# An antibody Fv against N-formylglutamate amidohydrolase

The antibody covers a patch of a Cytophagales N-formylglutamate amidohydrolase where helices meet the two ends of the chain. Aromatic and aliphatic side chains lie there among charged ones.

Target sequence: MFAGADTILMSHRGWDPGALNLAKYLARQLEAPLFIQKASRLLIEMNRSLYNKELFSEFTTNIEQRLKDHLLEKYYYPYRTEVEQKIAEYINQGSPVLHLSVHTFTPVLNGIIRTVDIGLLYDDARLAEKRFCEEWKLRLNAELTESVIMLNCPYNGADDGFTTYLRTKFQENDYLGIELEINQKHNDTPEMKQIKEALVYSLSPFIYR

Starting Fv: VH: QVQLQESGPGLVAPSQSLSITCTVSGFSLTSYHVNWVRQPPGKGLEWLGMITSSGSTFYNSALKSRLSISKDNSKSQVFLKMNSLHTDDTARYYCARLDWGYFDYWGQGTTLTVSS VL: DIVLTQSPASLSASVGETVTITCRASGNIHSALAWYQQKQGKSPQLLVYYNKVLADGVPSRFSGSGSGTQYSLKINSLQPDDFGSYYCQHYYRGIVTFGGGTKLEIK

Co-folded model of the target and the binder:
Amino acid sequence: MFAGADTILMSHRGWDPGALNLAKYLARQLEAPLFIQKASRLLIEMNRSLYNKELFSEFTTNIEQRLKDHLLEKYYYPYRTEVEQKIAEYINQGSPVLHLSVHTFTPVLNGIIRTVDIGLLYDDARLAEKRFCEEWKLRLNAELTESVIMLNCPYNGADDGFTTYLRTKFQENDYLGIELEINQKHNDTPEMKQIKEALVYSLSPFIYR
Amino acid sequence: QVQLQESGPGLVAPSQSLSITCTVSGFSLTSYHVNWVRQPPGKGLEWLGMITSSGSTFYNSALKSRLSISKDNSKSQVFLKMNSLHTDDTARYYCARLDWGYFDYWGQGTTLTVSS
Amino acid sequence: DIVLTQSPASLSASVGETVTITCRASGNIHSALAWYQQKQGKSPQLLVYYNKVLADGVPSRFSGSGSGTQYSLKINSLQPDDFGSYYCQHYYRGIVTFGGGTKLEIK
Repeated sequence: MFAGADTILMSHRGWDPGALNLAKYLARQLEAPLFIQKASRLLIEMNRSLYNKELFSEFTTNIEQRLKDHLLEKYYYPYRTEVEQKIAEYINQGSPVLHLSVHTFTPVLNGIIRTVDIGLLYDDARLAEKRFCEEWKLRLNAELTESVIMLNCPYNGADDGFTTYLRTKFQENDYLGIELEINQKHNDTPEMKQIKEALVYSLSPFIYR
Repeated sequence: QVQLQESGPGLVAPSQSLSITCTVSGFSLTSYHVNWVRQPPGKGLEWLGMITSSGSTFYNSALKSRLSISKDNSKSQVFLKMNSLHTDDTARYYCARLDWGYFDYWGQGTTLTVSS
Repeated sequence: DIVLTQSPASLSASVGETVTITCRASGNIHSALAWYQQKQGKSPQLLVYYNKVLADGVPSRFSGSGSGTQYSLKINSLQPDDFGSYYCQHYYRGIVTFGGGTKLEIK
């Protein structure tokens, strides 16, 4: 039973075009801490587990192991540990956490046009996350009548990712790990202004500050 | 079944204090927010304040100096206190559950008359 | 703080008619508006939330519309049970605001 959060926490996927700017806007408007991936352009995917083949990009997959270890020590571990510790602090103080991980996706992938405008990604095995995303979708649809808003689309929120890792650390009544996916076709458009305002106002009833 | 039920004194003299209790069942006060709303006879709804699941409080700015909302989670009770009563405080007082910014369940309300 | 202005303050209508009640906000509320029905002597009941979403058990003859600062509740084919008072409501960051109400009376 997760009717609202005293604490919302923001992160972003480091090399998704537009994700950082959106995360900054949301964090400012919702007065939420924002965790920024300092190496988002440096070719290590902090949103993947250590065993995932996509941990290192096409630009770094073939570098020396010593340099890979350096990227992990300098960027990967400090970032993931800092976020995890902050969530644990809030939960230990009795404050349930809503974590929004801000992502964007390409409008075309492998020749397929993706018509989803906004994806709300969660773990279907966590009823608290499912209820939150269903309610959020209803509110977003009421404001954004022309937008295609989908649950667990274009990706599944239970796939390998930072929120999936954090769910292994925290119970569903203490932590909601939600990935917000925005279609990159909206980057730098008037439609993005409408989307980001709707995101703020639709979440405000869930946040008590 | 979600239920909220108000109980209060019914009649109070001016300048005295009001204490009304909202007893809830079918949900936990640690999981939902409860608000107080009043309605003078023949008039509209006026929001008084809220206590959140975590115990934070919010008040109607016009009444803030006279209001106090508290709760006892173990007894499933929310309390409204209002000081320095006026005849204008005569109204039906409701408690209501807030879910995502809207009131999904209301109590029956209890009538307070402020009269000498 | 947002101010909500409802109009009309009262109206009379017959069973079977269609009526529209309006709610104007003093600033953009981004569809964060609910509608409540209050029958004589009863508590308010949620009809519509977030402008357009019908609460459970509310018949489809009720509908919300509008955007920005202008919102409406439409009631098609009025039934005897629909007479009473209607209120709009906004919530933002811990503060709740109600409109002044609209009393719908049988002609």

All structures here are computed, and outcomes reflect predictions rather than binding measurements. Numbering is sequential along each chain. Antibody residues are marked heavy or light, and unmarked ones belong to the target. Each variant is compared with the template, the best design up to that point.

## 1. Heavy W100->N

Heavy W100, in CDR-H3, packs against F132, E135, W136, R139 and F206. With asparagine there, predicted affinity is lower. The amide hydrogen-bonds to R139 but misses F132 and W136, and a polar contact probably cannot replace the indole's broad surface.

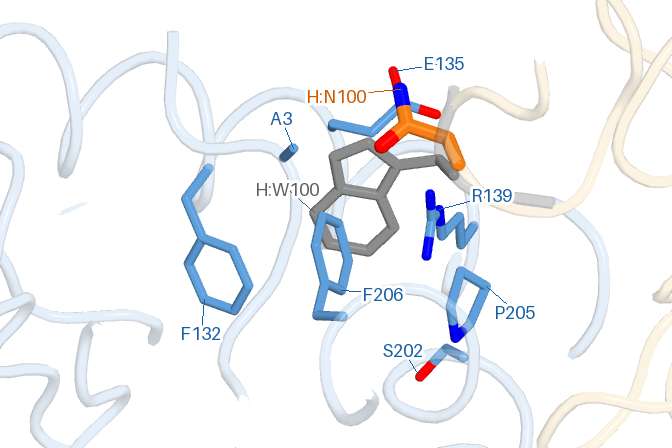
Heavy W100->N, old side chain in gray and new in orange, with target residues including F132, R139 and F206 in blue. In every panel, a dashed line is a polar contact in that particular model; some don't hold up in repeat predictions, and the text doesn't count them.

## 2. Heavy W100->M and light Y91->D

The same tryptophan changes alongside light Y91, which lies against P205 and Y208 in CDR-L3. Predicted affinity falls. Methionine keeps only E135 and F206, while aspartate hydrogen-bonds to Y208 but leaves P205. Either lost ring could be responsible.

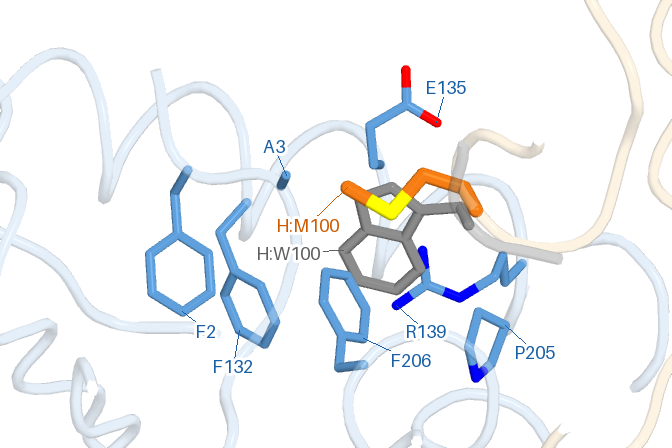
Heavy W100->M near F132, E135 and F206.

## 3. Light Y91->F

This substitution removes just the hydroxyl from the ring contacting P205 and Y208. Predicted affinity is much higher, and the variant becomes the template. The ring keeps both partners, while heavy S31 gains hydrogen bonds to the backbone of M1 and A3. The site may prefer a wholly nonpolar ring, though the local contacts do not explain so large a gain.

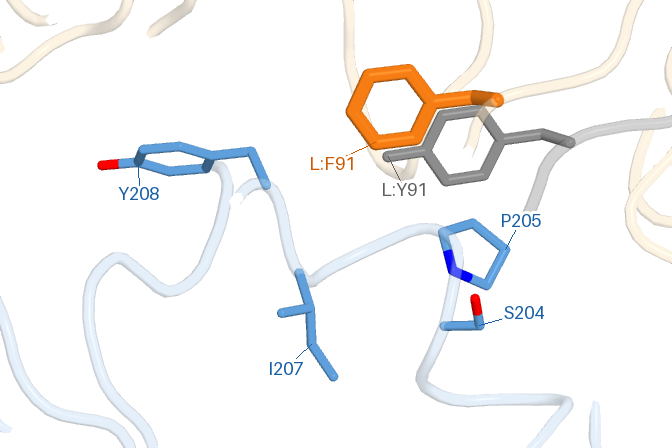
Light Y91->F beside P205 and Y208.

## 4. Heavy S56->G and heavy W100->F

Heavy S56, in CDR-H2, hydrogen-bonds to R209, and heavy W100 now reaches L203 as well. The pair of substitutions lowers predicted affinity. Glycine gives up the hydrogen bond, and phenylalanine moves toward F2, A3 and G4, leaving W136, R139 and L203. Both losses may contribute.

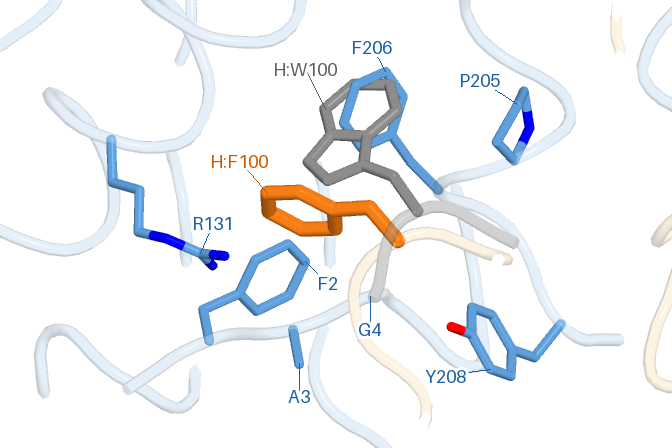
Heavy W100->F with F2, A3, G4 and F206.

## 5. Light V53->I

Light V53, in CDR-L2, only grazes L138 and A142. Isoleucine gives a higher predicted affinity and joins the template. It packs against L138, R139 and A142, so the extra carbon probably closes a gap over this helix.

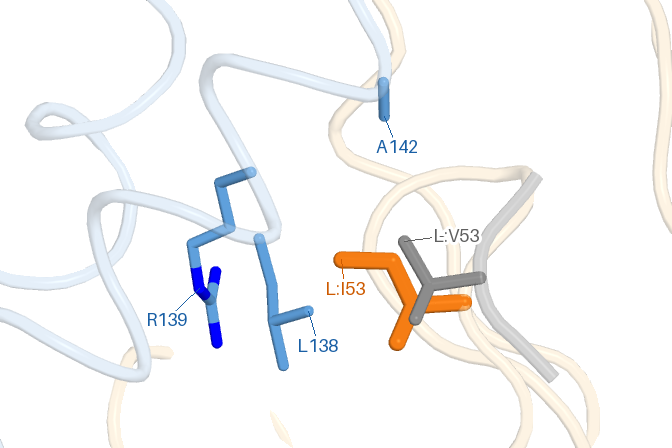
Light V53->I facing L138, R139 and A142.

## 6. Heavy Y102->W

Heavy Y102, in CDR-H3, makes glancing contact with R139 and P205. Predicted affinity is far lower with tryptophan, which itself hardly meets the target. Heavy W100 loses hydrogen bonds to A3 and S202, and heavy G101 loses one to P205. The rigid, bulky ring seems to unsettle the loop.

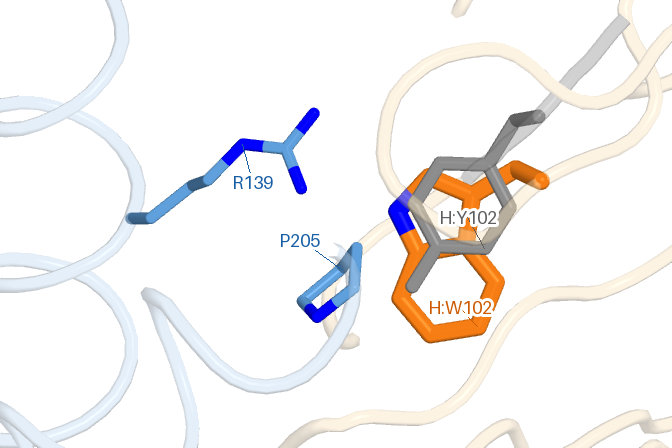
Heavy Y102->W near R139 and P205.

## 7. Heavy W100->F

Here phenylalanine is tried alone. The template's tryptophan contacts F132, E135, W136, R139, P205 and F206, and hydrogen-bonds to the backbone of A3 and S202. Predicted affinity drops sharply. The smaller ring shifts toward F2 and R131, losing F132, W136 and both of those bonds. Aromaticity is evidently not enough; the indole's size, and perhaps its NH, seem to matter.

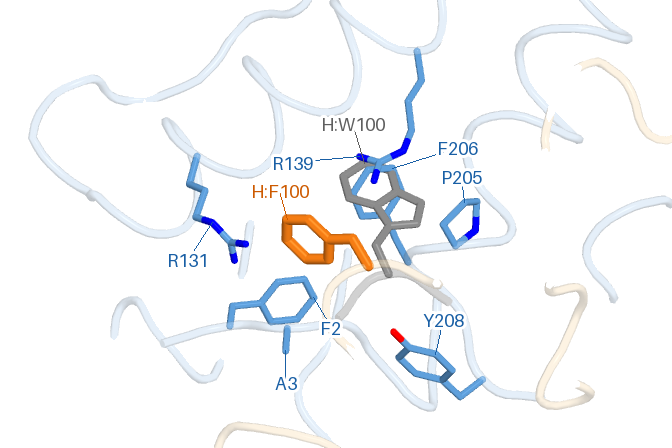
Heavy W100->F among F2, A3, R131 and F206.

## 8. Heavy W100->F and heavy Y102->R

The same replacement of the well-packed tryptophan is combined with arginine at heavy Y102, on the fringe of R139 and P205. Predicted affinity is again lower than the template's, though less severely. Phenylalanine still misses W136, while arginine forms a salt bridge with E135 despite lying near the positive R139. Comparison with variant 7 suggests that arginine recovers part of the loss.

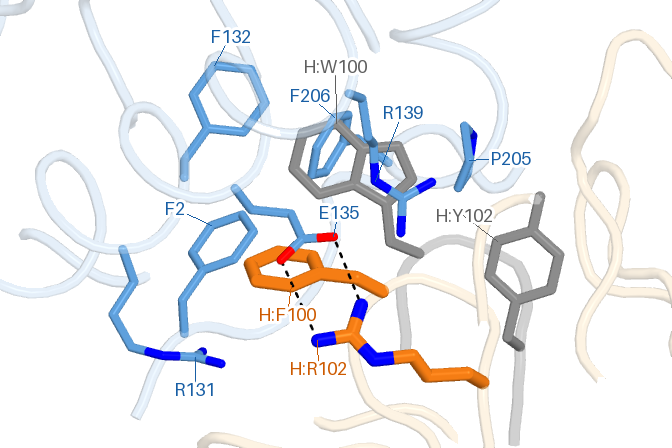
Heavy W100->F and heavy Y102->R around E135, R139 and F206.

## 9. Heavy F58->Q and light Y50->L

Heavy F58, in CDR-H2, rests on Y208. Light Y50, in CDR-L2, spans R139, E143, Y201 and S202, hydrogen-bonding to the S202 backbone. This variant has lower predicted affinity. The Fv shifts, glutamine bonds to the Y208 backbone, and leucine reaches only L138, R139 and A142. Losing the tyrosine's bridge between helices is a plausible cost, but the two effects cannot be separated.

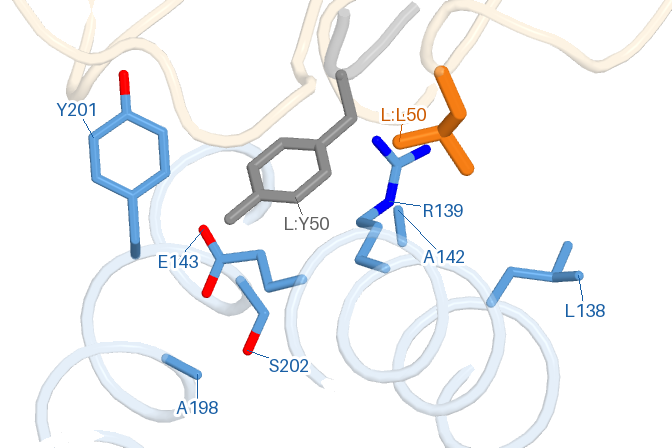
Light Y50->L with L138, R139, A142, Y201 and S202.

## 10. Heavy G101->M and light R93->I

Heavy G101 makes a backbone hydrogen bond with P205. Light R93, in CDR-L3, forms a salt bridge with E31 and bonds to the R209 backbone. Predicted affinity goes down. The binding pose moves, with methionine against P205 and isoleucine against I207. These nonpolar contacts apparently fail to repay the three polar ones lost.

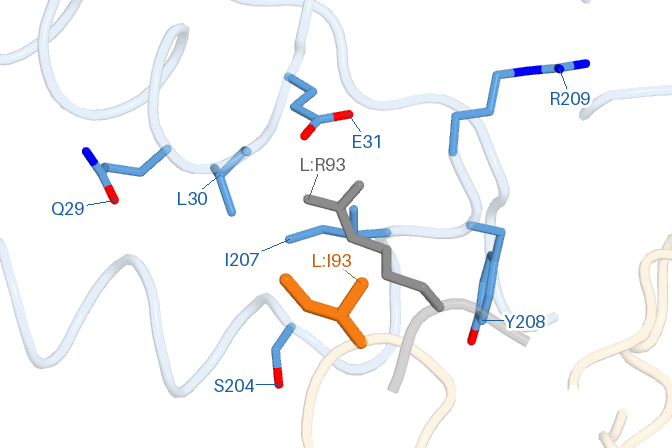
Light R93->I near E31, I207 and R209.

## 11. Heavy F58->E

The ring resting on Y208 is exchanged for a carboxylate. The result is lower predicted affinity. Glutamate only brushes R209, forming no salt bridge, and heavy T52 also leaves Y208. Packing is probably surrendered with little in return.

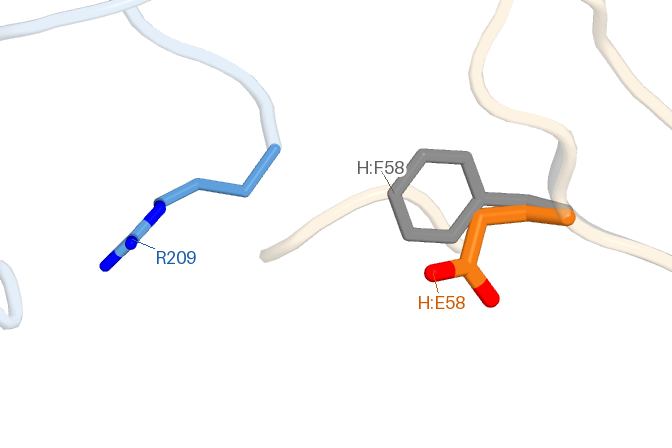
Heavy F58->E near R209, with the old binder superimposed on the new pose.

## 12. Light I53->L

Light I53, which covers L138, R139 and A142, becomes its isomer. Predicted affinity is essentially unchanged, and isoleucine stays. Leucine retains L138 and R139, suggesting that size matters more here than branching.

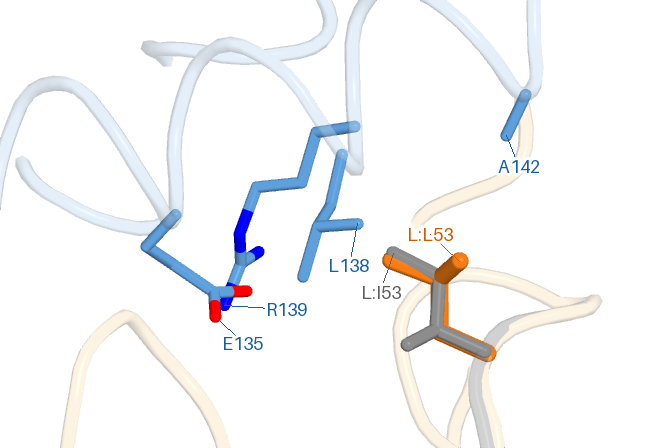
Light I53->L beside L138, R139 and A142.

## 13. Heavy S53->I and heavy Y102->R

Heavy S53, in CDR-H2, scarcely reaches Y208, and heavy Y102 is similarly loose against R139 and P205. Predicted affinity is higher, so both substitutions enter the template. Isoleucine finds P96, and arginine again pairs with E135, this time with heavy W100 intact. Variants 7 and 8 hint that arginine helps, but neither substitution is tested alone on this template.

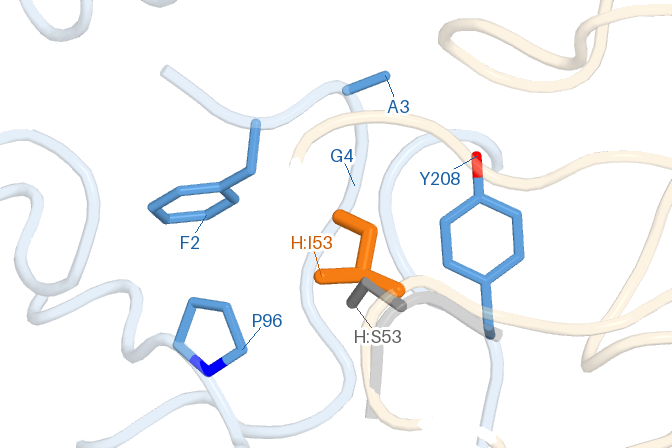
Heavy S53->I with P96 and Y208.

## 14. Light G94->L

Light G94, in CDR-L3, makes a backbone hydrogen bond with Y208. With leucine, predicted affinity is much lower. The side chain contacts Y208, but the backbone bond disappears, as do those from heavy G101 to P205 and heavy S56 to R209. Glycine probably permits a close approach that leucine obstructs.

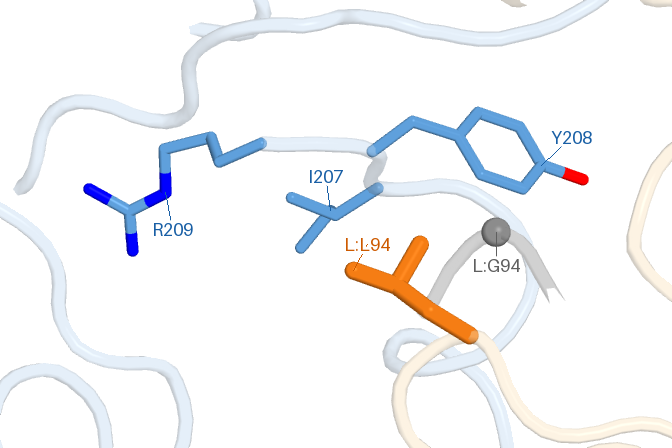
Light G94->L against I207, Y208 and R209.

## 15. Light Y49->R and light R93->M

Light Y49, a framework residue, lies against R139, while light R93 holds E31 and the R209 backbone. Together the changes give lower predicted affinity. Methionine touches R209 but makes neither polar bond. The new arginine pairs with E135, close to R139, and heavy R102 loses its own bridge. The two antibody arginines may compete for one carboxylate, though losing E31 could equally explain the decline.

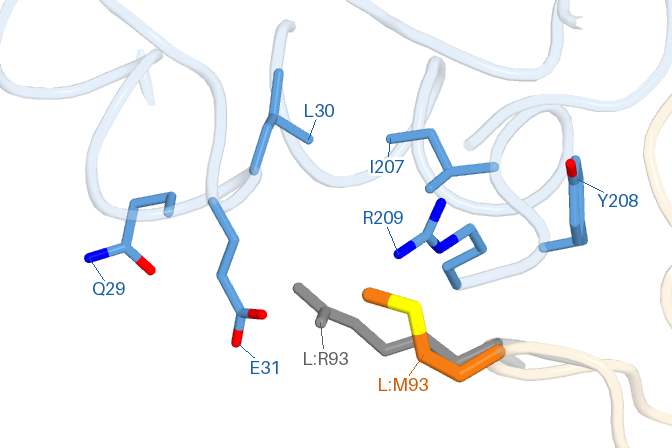
Light R93->M near E31 and R209.

## 16. Heavy L98->V and light Y49->F

Heavy L98, in CDR-H3, is barely in contact with A3, and light Y49 packs against R139. Predicted affinity stays about level, and the template is retained. Valine remains peripheral and phenylalanine keeps R139, so neither the extra carbon nor the hydroxyl seems important.

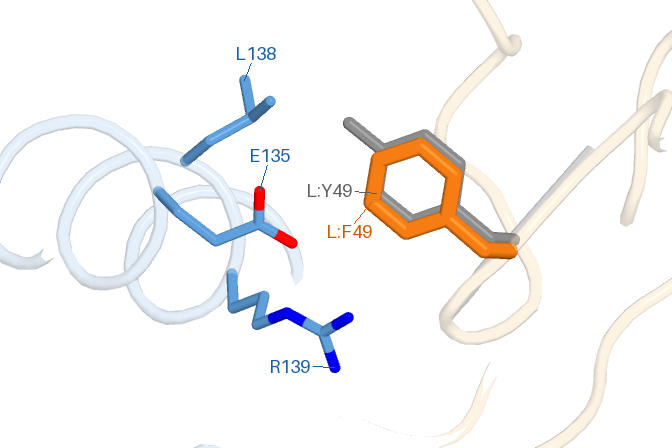
Light Y49->F with E135, L138 and R139.

## The resulting design

Variant 13 is best overall, with predicted affinity far above the starting Fv and a confidently modelled interface. It carries light Y91->F, light V53->I, heavy S53->I and heavy Y102->R.

Final Fv: VH: QVQLQESGPGLVAPSQSLSITCTVSGFSLTSYHVNWVRQPPGKGLEWLGMITISGSTFYNSALKSRLSISKDNSKSQVFLKMNSLHTDDTARYYCARLDWGRFDYWGQGTTLTVSS VL: DIVLTQSPASLSASVGETVTITCRASGNIHSALAWYQQKQGKSPQLLVYYNKILADGVPSRFSGSGSGTQYSLKINSLQPDDFGSYYCQHFYRGIVTFGGGTKLEIK

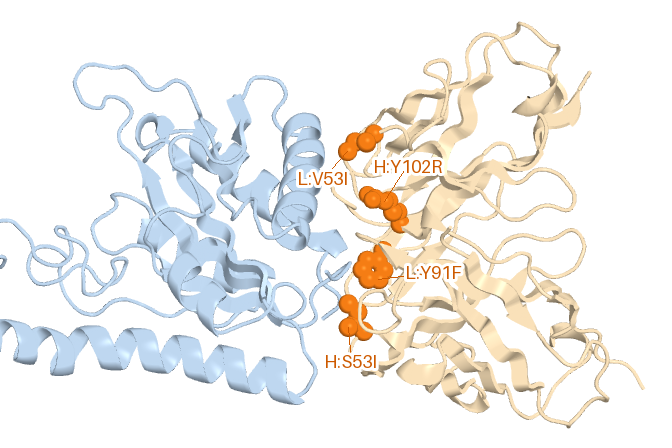
The final complex, target in pale blue and antibody in pale orange, with side chains that differ from the start as orange spheres.

## What this target wants

The predictions favor tryptophan at heavy 100, spanning F132, W136, R139 and F206; every variant replacing it has lower predicted affinity. Along the target's C-terminal stretch, they favor phenylalanine at light 91 against P205 and Y208, an aromatic ring at heavy 58, and glycine at light 94 for backbone pairing. Light 53 suits isoleucine or leucine over L138 and R139.

Other preferences rest on paired substitutions and are less certain. These are tyrosine at light 50 between the helices, glycine at heavy 101 beside P205, isoleucine at heavy 53 on P96, and arginines at light 93 and heavy 102 for E31 and E135.

The models argue against shrinking heavy 100, placing tryptophan at heavy 102, crowding light 94 or trading the heavy 58 ring for an acid. A second arginine directed at E135 is also doubtful.